Reading a minibinder's grip on the flagellar motor switch protein FliG

Which surface of the target does the binder cover? The target is FliG from Spirochaeta thermophila, perhaps only one domain of it, and FliG is part of the switch that sets the direction of flagellar rotation. The binder, an 84-residue minibinder, lies across a mostly helical face where greasy patches sit among many charged side chains. Every structure and every binding outcome described here is a computer prediction, not a laboratory measurement.

Target sequence: MKARIPHERILKEARRLDPVSLHNILMRTPDAEIAIPLLFMGEAEQRFLLSVLSEEKAARIRALMGRLQRVKIPYEMYSEVVKNLLIRLQGGRPPDVGTYYRPGIPRG

Starting binder, the first parent sequence: SSSSSFDSPDGEIILIATMIAVKKGKIKDPKVESLAKRMRNVEGNDEEEFKKLLKELYKVLKKYADENETIKQFLEVFYLEELQ

Folding the sequences together gives this model.
Amino acid sequence: MKARIPHERILKEARRLDPVSLHNILMRTPDAEIAIPLLFMGEAEQRFLLSVLSEEKAARIRALMGRLQRVKIPYEMYSEVVKNLLIRLQGGRPPDVGTYYRPGIPRG
Amino acid sequence: SSSSSFDSPDGEIILIATMIAVKKGKIKDPKVESLAKRMRNVEGNDEEEFKKLLKELYKVLKKYADENETIKQFLEVFYLEELQ
Repeated sequence: MKARIPHERILKEARRLDPVSLHNILMRTPDAEIAIPLLFMGEAEQRFLLSVLSEEKAARIRALMGRLQRVKIPYEMYSEVVKNLLIRLQGGRPPDVGTYYRPGIPRG
Repeated sequence: SSSSSFDSPDGEIILIATMIAVKKGKIKDPKVESLAKRMRNVEGNDEEEFKKLLKELYKVLKKYADENETIKQFLEVFYLEELQ
């Protein structure tokens, strides 16, 4: 149970990637889809993931996290966002954008 | 062309919460589902269309705020600023 907390799976996948790949994936990920999982992580883990991003994106995500603390996030929302982020980190594409993705090609 | 993809973190939060509510059956309203689908398919540089759809989604979601505390909290924190 504790070793399989959903956001810990995100951290495991992020640590397996080389820094350039992790940066590219997270820079393409919507701010909200990063901010929600970060709320449930510790400070060291938050710092790790935020340090991978540009200063501008990291600042936006920190601000978003502050506002998200003012609402109660339903587990279903957290669970779906974590699942989609895991798919992105594993080289996949979340269900809502298609069945596969080729770099450098706009949405088809 | 478009100088950047439209980035509306507040609108994205509302969209995610709406899509989850629809998927879990907490909102059974074809208009809400249609608006959420349309918002998801807006091209990244079409800020005007996204804001228009977000305004329409807000109007429909307001009637759920009285009976759904989660919707109420999200609209109060995130959605209201984008109507300015």

How does that parent sequence sit on the target? Its first helix does much of the work. Binder Ile13 packs against the target's Ala32, Ile36, Leu64 and Leu68, while binder Ile16, Ala17 and Ile20 gather around the target's Met77. Charged pairs frame this greasy strip: binder Asp7 with the target's Arg60, Asp10 with Arg67, and Lys23 with Glu80. From the end of the binder, Phe74, Val77 and Phe78 cover the target's Val71 and its neighbours.

Evaluate a mutant with isoleucine 20 to lysine, arginine 40 to lysine and glutamine 73 to serine: better binder, worse binder, or equivalent? In the parent sequence, Ile20 packs on the target's Glu76, Met77 and Glu80, Arg40 only grazes Asp96, and Gln73 packs on Val71 and hydrogen-bonds to the backbone of Lys72.

A much worse binder, by prediction, so the parent sequence stays. The model gives no dependable placement, hence no new contacts to read. Lysine could meet the two target glutamates, but it probably gives up greasy contact with Met77.

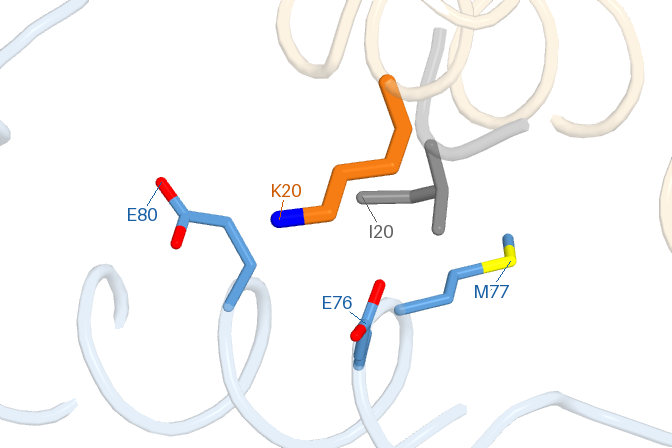
Close-up of isoleucine 20 to lysine, with the old side chain in gray, the new one in orange and the target's Glu76, Met77 and Glu80 in blue. In every panel, a dashed line is a polar contact in that particular model; the text follows the consensus of the predictions, so the two can differ.

Explain what proline 9 to leucine together with glutamine 73 to aspartate does to the binding of the binder. Pro9 packs on the target's Leu64; Gln73 has the contacts just described.

The pair is predicted to impair binding severely, and the parent sequence is kept. Again no reliable pose emerges. Leucine is as greasy as the site would seem to want, so the loss is not obvious there; aspartate, being charged, may suit the contact with Val71 poorly.

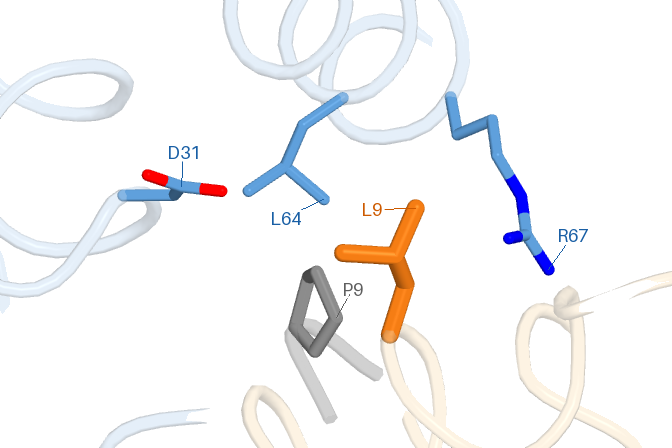
Close-up of proline 9 to leucine, with the target's Asp31, Leu64 and Arg67.

Tell me if isoleucine 13 to glutamate, threonine 70 to valine and phenylalanine 74 to tyrosine, made together, compromise binding. Ile13 sits in the pocket of Ala32, Ile36, Leu64 and Leu68 on the target, Thr70 packs on Pro74, and Phe74 packs on Val71, Pro74 and Met77.

Yes, predicted binding is heavily compromised, and the parent sequence carries on. The model cannot place this mutant with confidence. The likeliest reason is the glutamate, a negative charge put among the target's greasy side chains, though the three mutations are not separated.

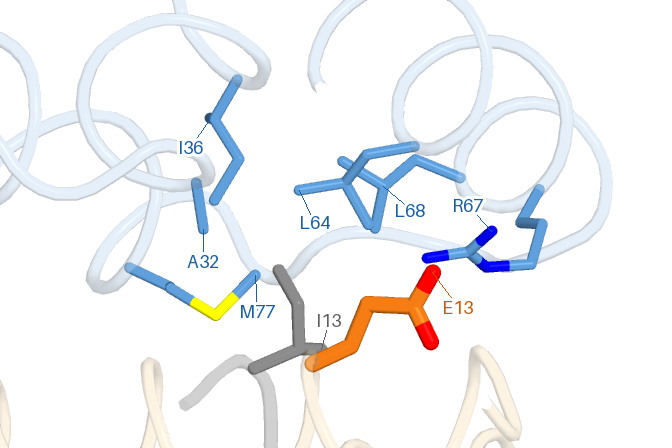
Close-up of isoleucine 13 to glutamate, with the target's Ala32, Ile36, Leu64, Arg67, Leu68 and Met77.

Suppose aspartate 10 to methionine and valine 77 to tyrosine were present. Would this binder become a poorer binder of the target? Asp10 forms a salt bridge with the target's Arg67, and Val77 packs on Arg67, Arg70 and Val71.

Yes, a poorer one is expected, and the parent sequence is retained. Met10 still packs on Arg67, but without a charge it cannot keep the salt bridge. Tyr77 packs on and hydrogen-bonds to Arg70, yet loses Arg67 and Val71. Elsewhere, binder Phe78 lets go of the target's Arg67 and Leu68, which may add to the cost.

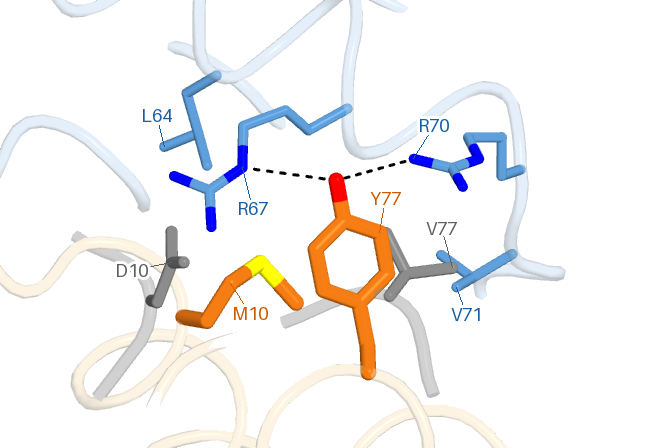
Close-up of valine 77 to tyrosine and aspartate 10 to methionine, with the target's Leu64, Arg67, Arg70 and Val71.

I'd welcome your opinion on whether isoleucine 20 to lysine with threonine 70 to tyrosine pushes the affinity of the binder up or down. Ile20 lies over the target's Glu76, Met77 and Glu80, and Thr70 against Pro74.

Down, and by a lot, according to the prediction; the parent sequence is unchanged. No trustworthy pose is produced. Lys20 has now appeared in two strongly weakened mutants with different partners, which fits a need for a greasy residue beside Met77 without proving it.

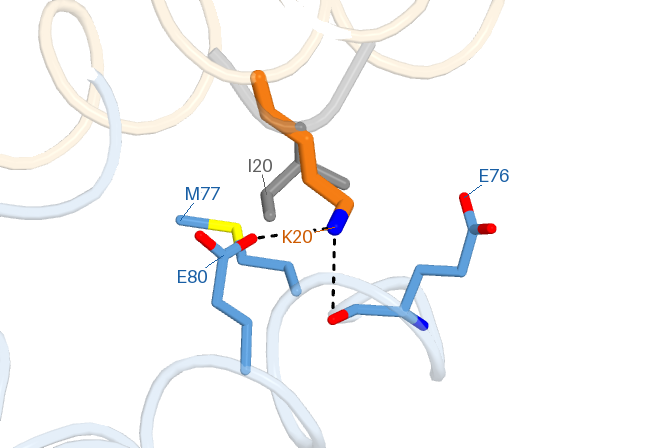
Close-up of isoleucine 20 to lysine, with the target's Glu76, Met77 and Glu80.

State whether methionine 19 to leucine plus glutamine 73 to asparagine is favourable or unfavourable for binding. Met19 has no steady contact with the target, while Gln73 packs on Val71 and hydrogen-bonds to the backbone of Lys72.

Neither; the mutant looks neutral in the prediction, and the parent sequence is kept. Leu19 now packs on the target's Gly98, and Asn73 keeps Val71 but not the hydrogen bond. Binder Glu12 and Ile16 also gain contact with Tyr100. Asparagine is polar like glutamine, which may be why the swap is tolerated.

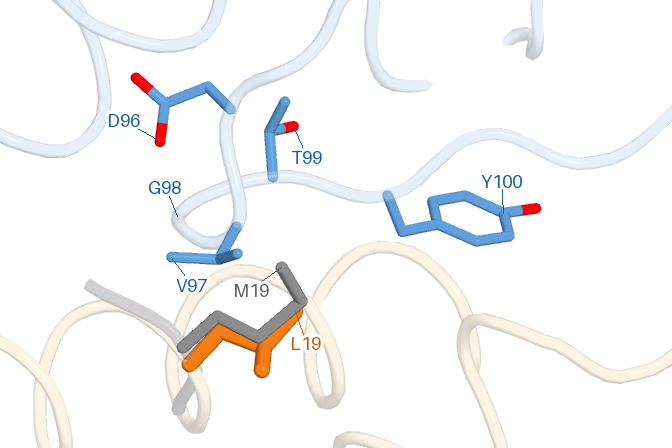
Close-up of methionine 19 to leucine, with the target's Asp96, Val97, Gly98, Thr99 and Tyr100.

Evaluate arginine 40 to alanine with phenylalanine 78 to glutamate: better binder, worse binder, or equivalent? Arg40 has only a glancing contact with the target's Asp96, whereas Phe78 is buried against Leu64, Arg67, Leu68 and Val71.

A far worse binder is predicted, so the parent sequence holds its place. There is no dependable pose to inspect. Glutamate could in principle attract Arg67, but it is a poor match for two leucines and a valine, and that is the probable problem.

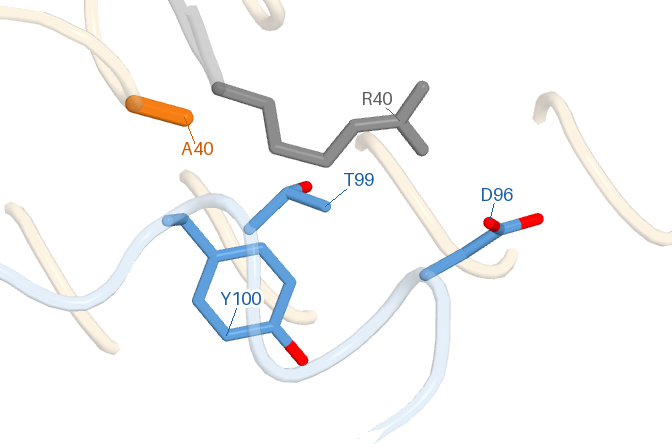
Close-up of arginine 40 to alanine, with the target's Asp96, Thr99 and Tyr100.

Explain what aspartate 10 to glutamate, isoleucine 16 to phenylalanine and phenylalanine 74 to methionine do to binding when combined. Asp10 pairs with the target's Arg67, Ile16 packs on Met77, and Phe74 packs on Val71, Pro74 and Met77.

Together they are predicted to impair it, and the parent sequence remains. Glu10 keeps the salt bridge, and Phe16 reaches further, to Met77, Val81 and Val97. Met74 loses Pro74, perhaps because it lacks the flat ring, but that one lost contact hardly explains the whole result.

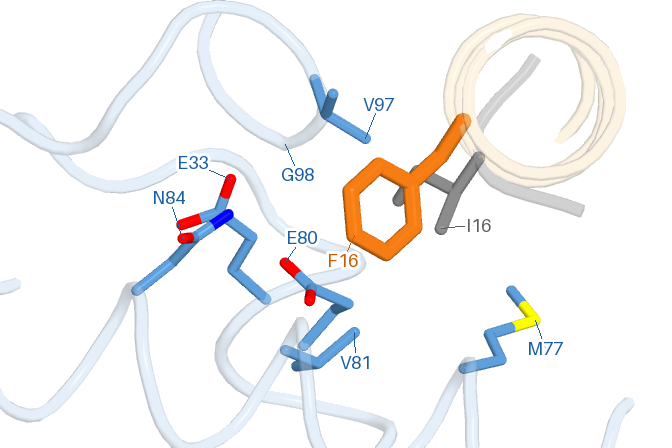
Close-up of isoleucine 16 to phenylalanine, with the target's Glu33, Met77, Glu80, Val81, Asn84, Val97 and Gly98.

Tell me if aspartate 7 to glutamate, glutamate 12 to glycine and phenylalanine 78 to methionine compromise binding. Asp7 forms a salt bridge with the target's Arg60 but sits near the like-charged Asp31; Glu12 just reaches Pro30 and Ala32; Phe78 packs on Leu64, Arg67, Leu68 and Val71.

No, predicted binding is about intact, and with no gain the parent sequence stays. The binder shifts on the surface. Glu7 and Gly12 make only faint contact, and Met78 makes none that lasts. New packing of binder Pro9 on Asp31 and Ile16 on Val81 may offset those losses.

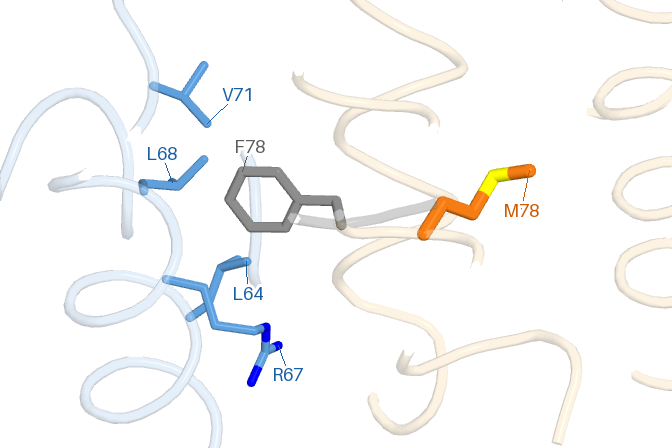
Close-up of phenylalanine 78 to methionine, with the target's Leu64, Arg67, Leu68 and Val71.

Suppose proline 9 to histidine, isoleucine 13 to tryptophan and lysine 23 to alanine were present. Would this binder become a poorer binder of the target? Pro9 packs on the target's Leu64, Ile13 on Ala32, Ile36, Leu64 and Leu68, and Lys23 forms a salt bridge with Glu80.

Yes, a much poorer one is predicted, and the parent sequence continues. No pose can be relied on. Tryptophan is greasy but far bulkier than isoleucine, so crowding is a fair guess; alanine also cannot pair with Glu80.

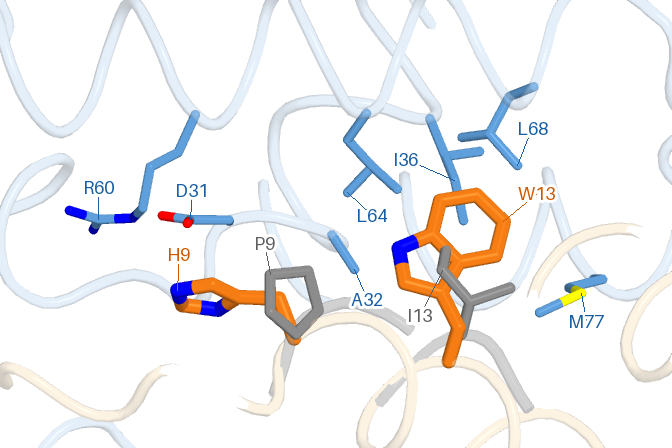
Close-up of isoleucine 13 to tryptophan and proline 9 to histidine, with the target's Asp31, Ala32, Ile36, Arg60, Leu64, Leu68 and Met77.

I'd welcome your opinion on whether methionine 19 to tryptophan and glutamine 73 to valine push the affinity of the binder up or down. Met19 has no lasting contact with the target; Gln73 packs on Val71 and hydrogen-bonds to the backbone of Lys72.

Down, and steeply, in the prediction; the parent sequence is kept. The pose is too uncertain to show contacts. Valine's side chain cannot make the hydrogen bond, but Asn73 also lacked it in a neutral mutant, so tryptophan's bulk may matter as well.

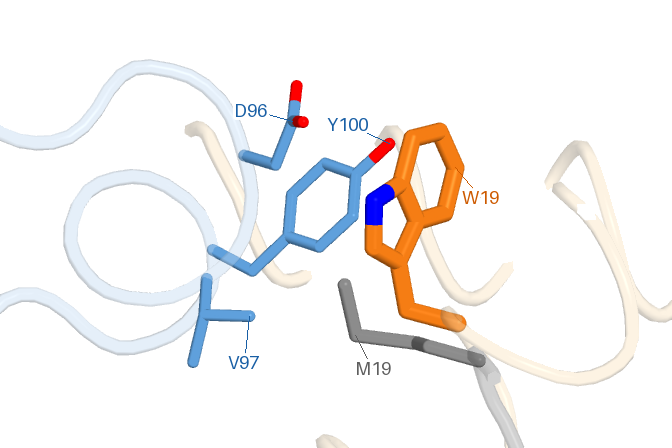
Close-up of methionine 19 to tryptophan, with the target's Asp96, Val97 and Tyr100.

State whether aspartate 10 to glutamate, glutamate 12 to glutamine and lysine 23 to arginine are, as a set, favourable or unfavourable for binding. Asp10 pairs with the target's Arg67, Lys23 with Glu80, and Glu12 grazes Pro30 and Ala32.

Unfavourable, the prediction says, so the parent sequence stands. Yet both salt bridges survive, and Gln12 adds a hydrogen bond to the backbone of Ala32. Binder Ala17 loses Met77 and Val77 loses Arg67. Those modest losses may contribute, but the contacts do not fully account for the drop.

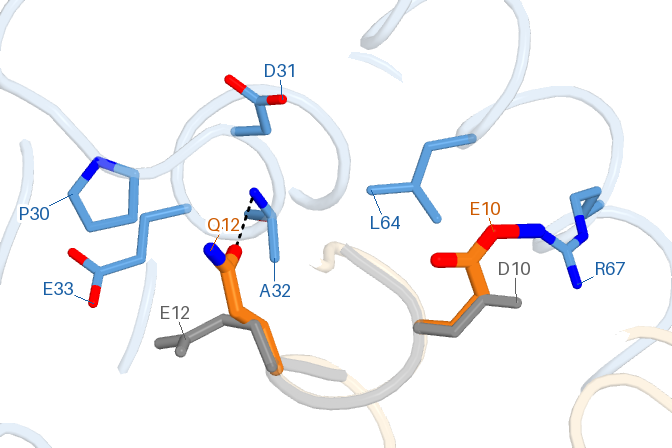
Close-up of glutamate 12 to glutamine and aspartate 10 to glutamate, with the target's Pro30, Asp31, Ala32, Glu33, Leu64 and Arg67.

Evaluate glutamate 12 to proline with phenylalanine 78 to glutamate: better binder, worse binder, or equivalent? Glu12 lightly touches the target's Pro30 and Ala32, and Phe78 packs on Leu64, Arg67, Leu68 and Val71.

A far worse binder, as modelled, and the parent sequence is retained. Once more there is no dependable pose. Glu78 recurs here with a different partner and a similar collapse, in keeping with a charge being unwelcome there, though proline within a helix could also do harm.

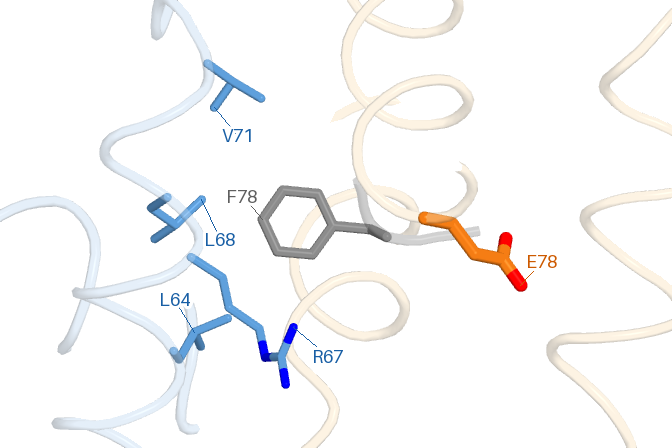
Close-up of phenylalanine 78 to glutamate, with the target's Leu64, Arg67, Leu68 and Val71.

Explain what aspartate 10 to methionine and arginine 40 to tyrosine do to the binding of the binder. Asp10 holds the target's Arg67 by a salt bridge, and Arg40 barely meets Asp96.

They are predicted to impair binding, leaving the parent sequence in place. Met10 packs on Leu64, Arg67 and Leu68, and Tyr40 on Asp96 and Tyr100. Against those gains, the salt bridge goes, and binder Val77 loses Arg67 and Arg70. The missing charge at position 10 is a plausible cause.

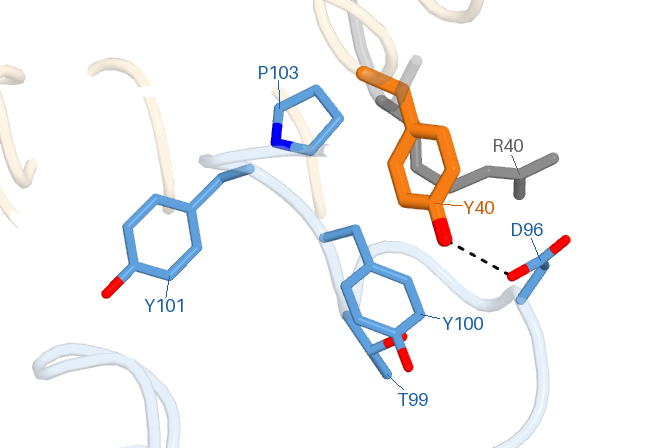
Close-up of arginine 40 to tyrosine, with the target's Asp96, Thr99, Tyr100, Tyr101 and Pro103.

Tell me if aspartate 7 to glutamate, glutamate 33 to lysine and arginine 40 to lysine compromise binding. Asp7 pairs with the target's Arg60 near the repelling Asp31, binder Glu33 has no steady contact, and Arg40 only brushes Asp96.

They don't; predicted binding is greatly strengthened, and this mutant becomes the new parent sequence. The pose shifts. Glu7 keeps its salt bridge with Arg60, now near the target's Glu56, and Lys40 forms one with the target's Glu33. Binder Lys33 still touches nothing steadily, while binder Glu12 gains Pro30 and a hydrogen bond to the backbone of Asp31. The added charge pairing probably helps, but the three mutations share the credit.

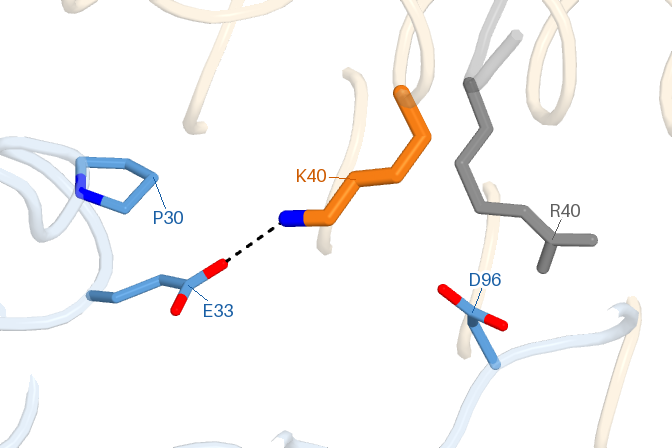
Close-up of arginine 40 to lysine, with the target's Pro30, Glu33 and Asp96.

Suppose aspartate 10 to glutamate and isoleucine 20 to valine were added to this new parent sequence. Would it become a poorer binder of the target? Asp10 pairs with the target's Arg67, and Ile20 packs on Glu76, Met77 and Glu80.

Yes, a poorer one is predicted, and the new parent sequence is kept. Both replacements hold their old contacts. The pose moves, though: binder Lys40 loses its salt bridge with the target's Glu33, and Glu12 its hydrogen bond to the backbone of Asp31. Losing that polar pairing may outweigh new contacts made by Phe74 and the backbone of Val77.

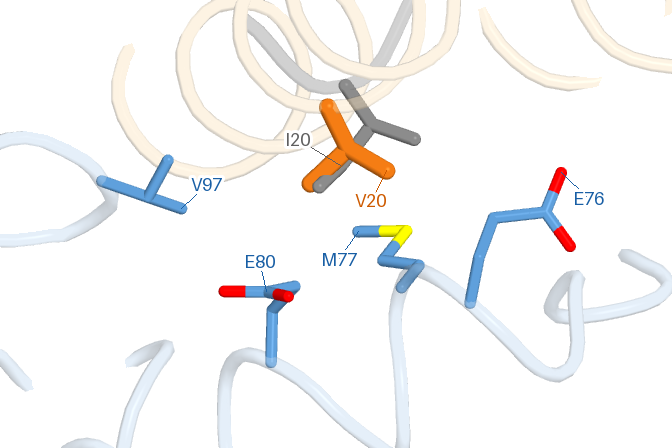
Close-up of isoleucine 20 to valine, with the target's Glu76, Met77, Glu80 and Val97.

I'd welcome your opinion on whether phenylalanine 6 to leucine and phenylalanine 78 to tyrosine push the affinity of the binder up or down. Phe6 barely meets the target's Arg60; Phe78 packs on Leu64, Arg67, Leu68 and Val71.

Down, and strongly, by prediction, so the parent sequence is unchanged. Neither Leu6 nor Tyr78 keeps a steady contact, and binder Val77 loses Arg67 and Arg70. Tyrosine's added hydroxyl probably sits badly in so greasy a spot.

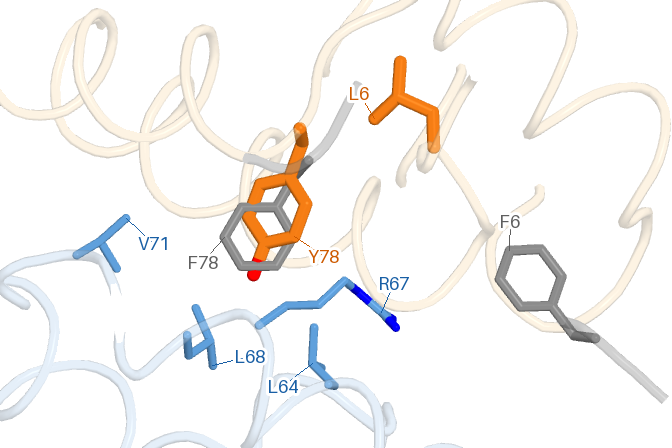
Close-up of phenylalanine 78 to tyrosine and phenylalanine 6 to leucine, with the target's Leu64, Arg67, Leu68 and Val71.

State whether proline 9 to glutamine with isoleucine 13 to valine is favourable or unfavourable for binding. Pro9 packs on the target's Leu64, and Ile13 on Ala32, Ile36, Leu64 and Leu68.

Strongly unfavourable, as predicted, and the parent sequence stays. Gln9 actually gains hydrogen bonds, to Asp31 and to the backbone of Arg60, while Val13 keeps only Leu64 and Leu68. The pose shifts and binder Lys40 loses the target's Glu33, a loss that may matter, though the contacts leave the size of the drop unexplained.

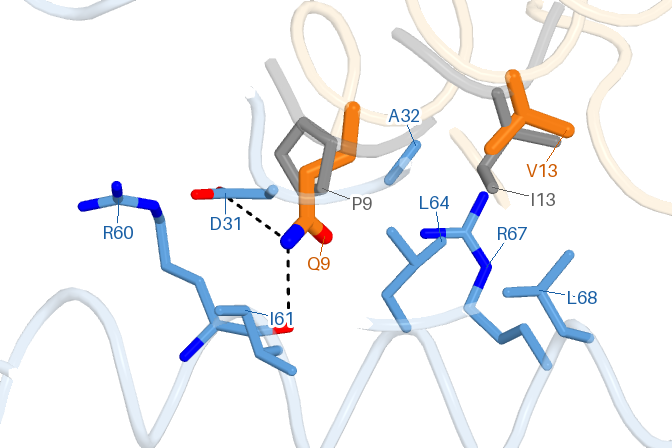
Close-up of isoleucine 13 to valine and proline 9 to glutamine, with the target's Asp31, Ala32, Arg60, Ile61, Leu64, Arg67 and Leu68.

Evaluate isoleucine 13 to valine with valine 77 to threonine: better binder, worse binder, or equivalent? Ile13 packs on the target's Ala32, Ile36, Leu64 and Leu68, and Val77 on Arg67, Arg70 and Val71.

A better binder, by prediction, and it becomes the parent sequence. Val13 keeps Leu64 and Leu68, and Thr77 keeps Arg67 and Val71. Contacts are lost rather than gained, so they do not explain the improvement. Threonine, similar in size to valine but more polar, may suit a place beside an arginine.

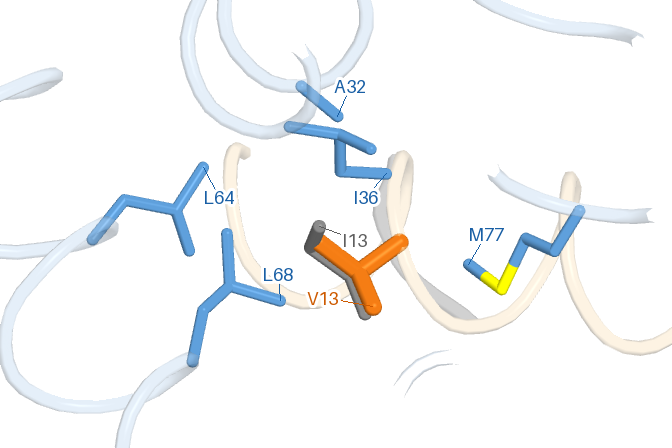
Close-up of isoleucine 13 to valine, with the target's Ala32, Ile36, Leu64, Leu68 and Met77.

Which design is the best overall? It is this last mutant, predicted to bind far better than the starting binder, with glutamate 7, valine 13, lysine 33, lysine 40 and threonine 77.

Final binder sequence: SSSSSFESPDGEVILIATMIAVKKGKIKDPKVKSLAKRMKNVEGNDEEEFKKLLKELYKVLKKYADENETIKQFLETFYLEELQ

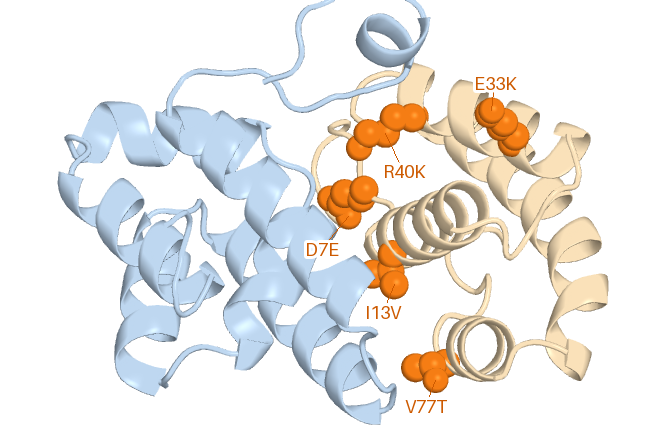
The whole final complex, with the target in pale blue, the binder in pale orange and the side chains that differ from the start as orange spheres.

What, then, does this target want from a binder? The predictions favour a greasy core with charges matched around it. Binder positions 13, 16 and 20 call for mid-sized greasy side chains facing the target's Leu64, Leu68 and Met77; valine serves at 13 in the best design, whereas glutamate or tryptophan there, and lysine at 20, appear only in badly weakened mutants. Phenylalanine suits positions 74 and 78. At 78, glutamate and tyrosine accompany large losses, although methionine comes through in a neutral mutant. Proline is the safest choice at 9, since all three replacements accompany large losses, never alone.

Around that core, the predictions favour acids at 7 and 10 to meet the target's Arg60 and Arg67, with aspartate preferred at 10, and lysines at 23 and 40 to meet its Glu80 and Glu33. Position 73 seems to want glutamine or asparagine, and 77 accepts threonine better than tyrosine. What to avoid is charge in the greasy core, excess bulk at 13, and trust in contact counts alone, because several mutants keep or gain contacts and are still predicted to bind worse. Most mutations were tried in company, so these remain leanings, not rules.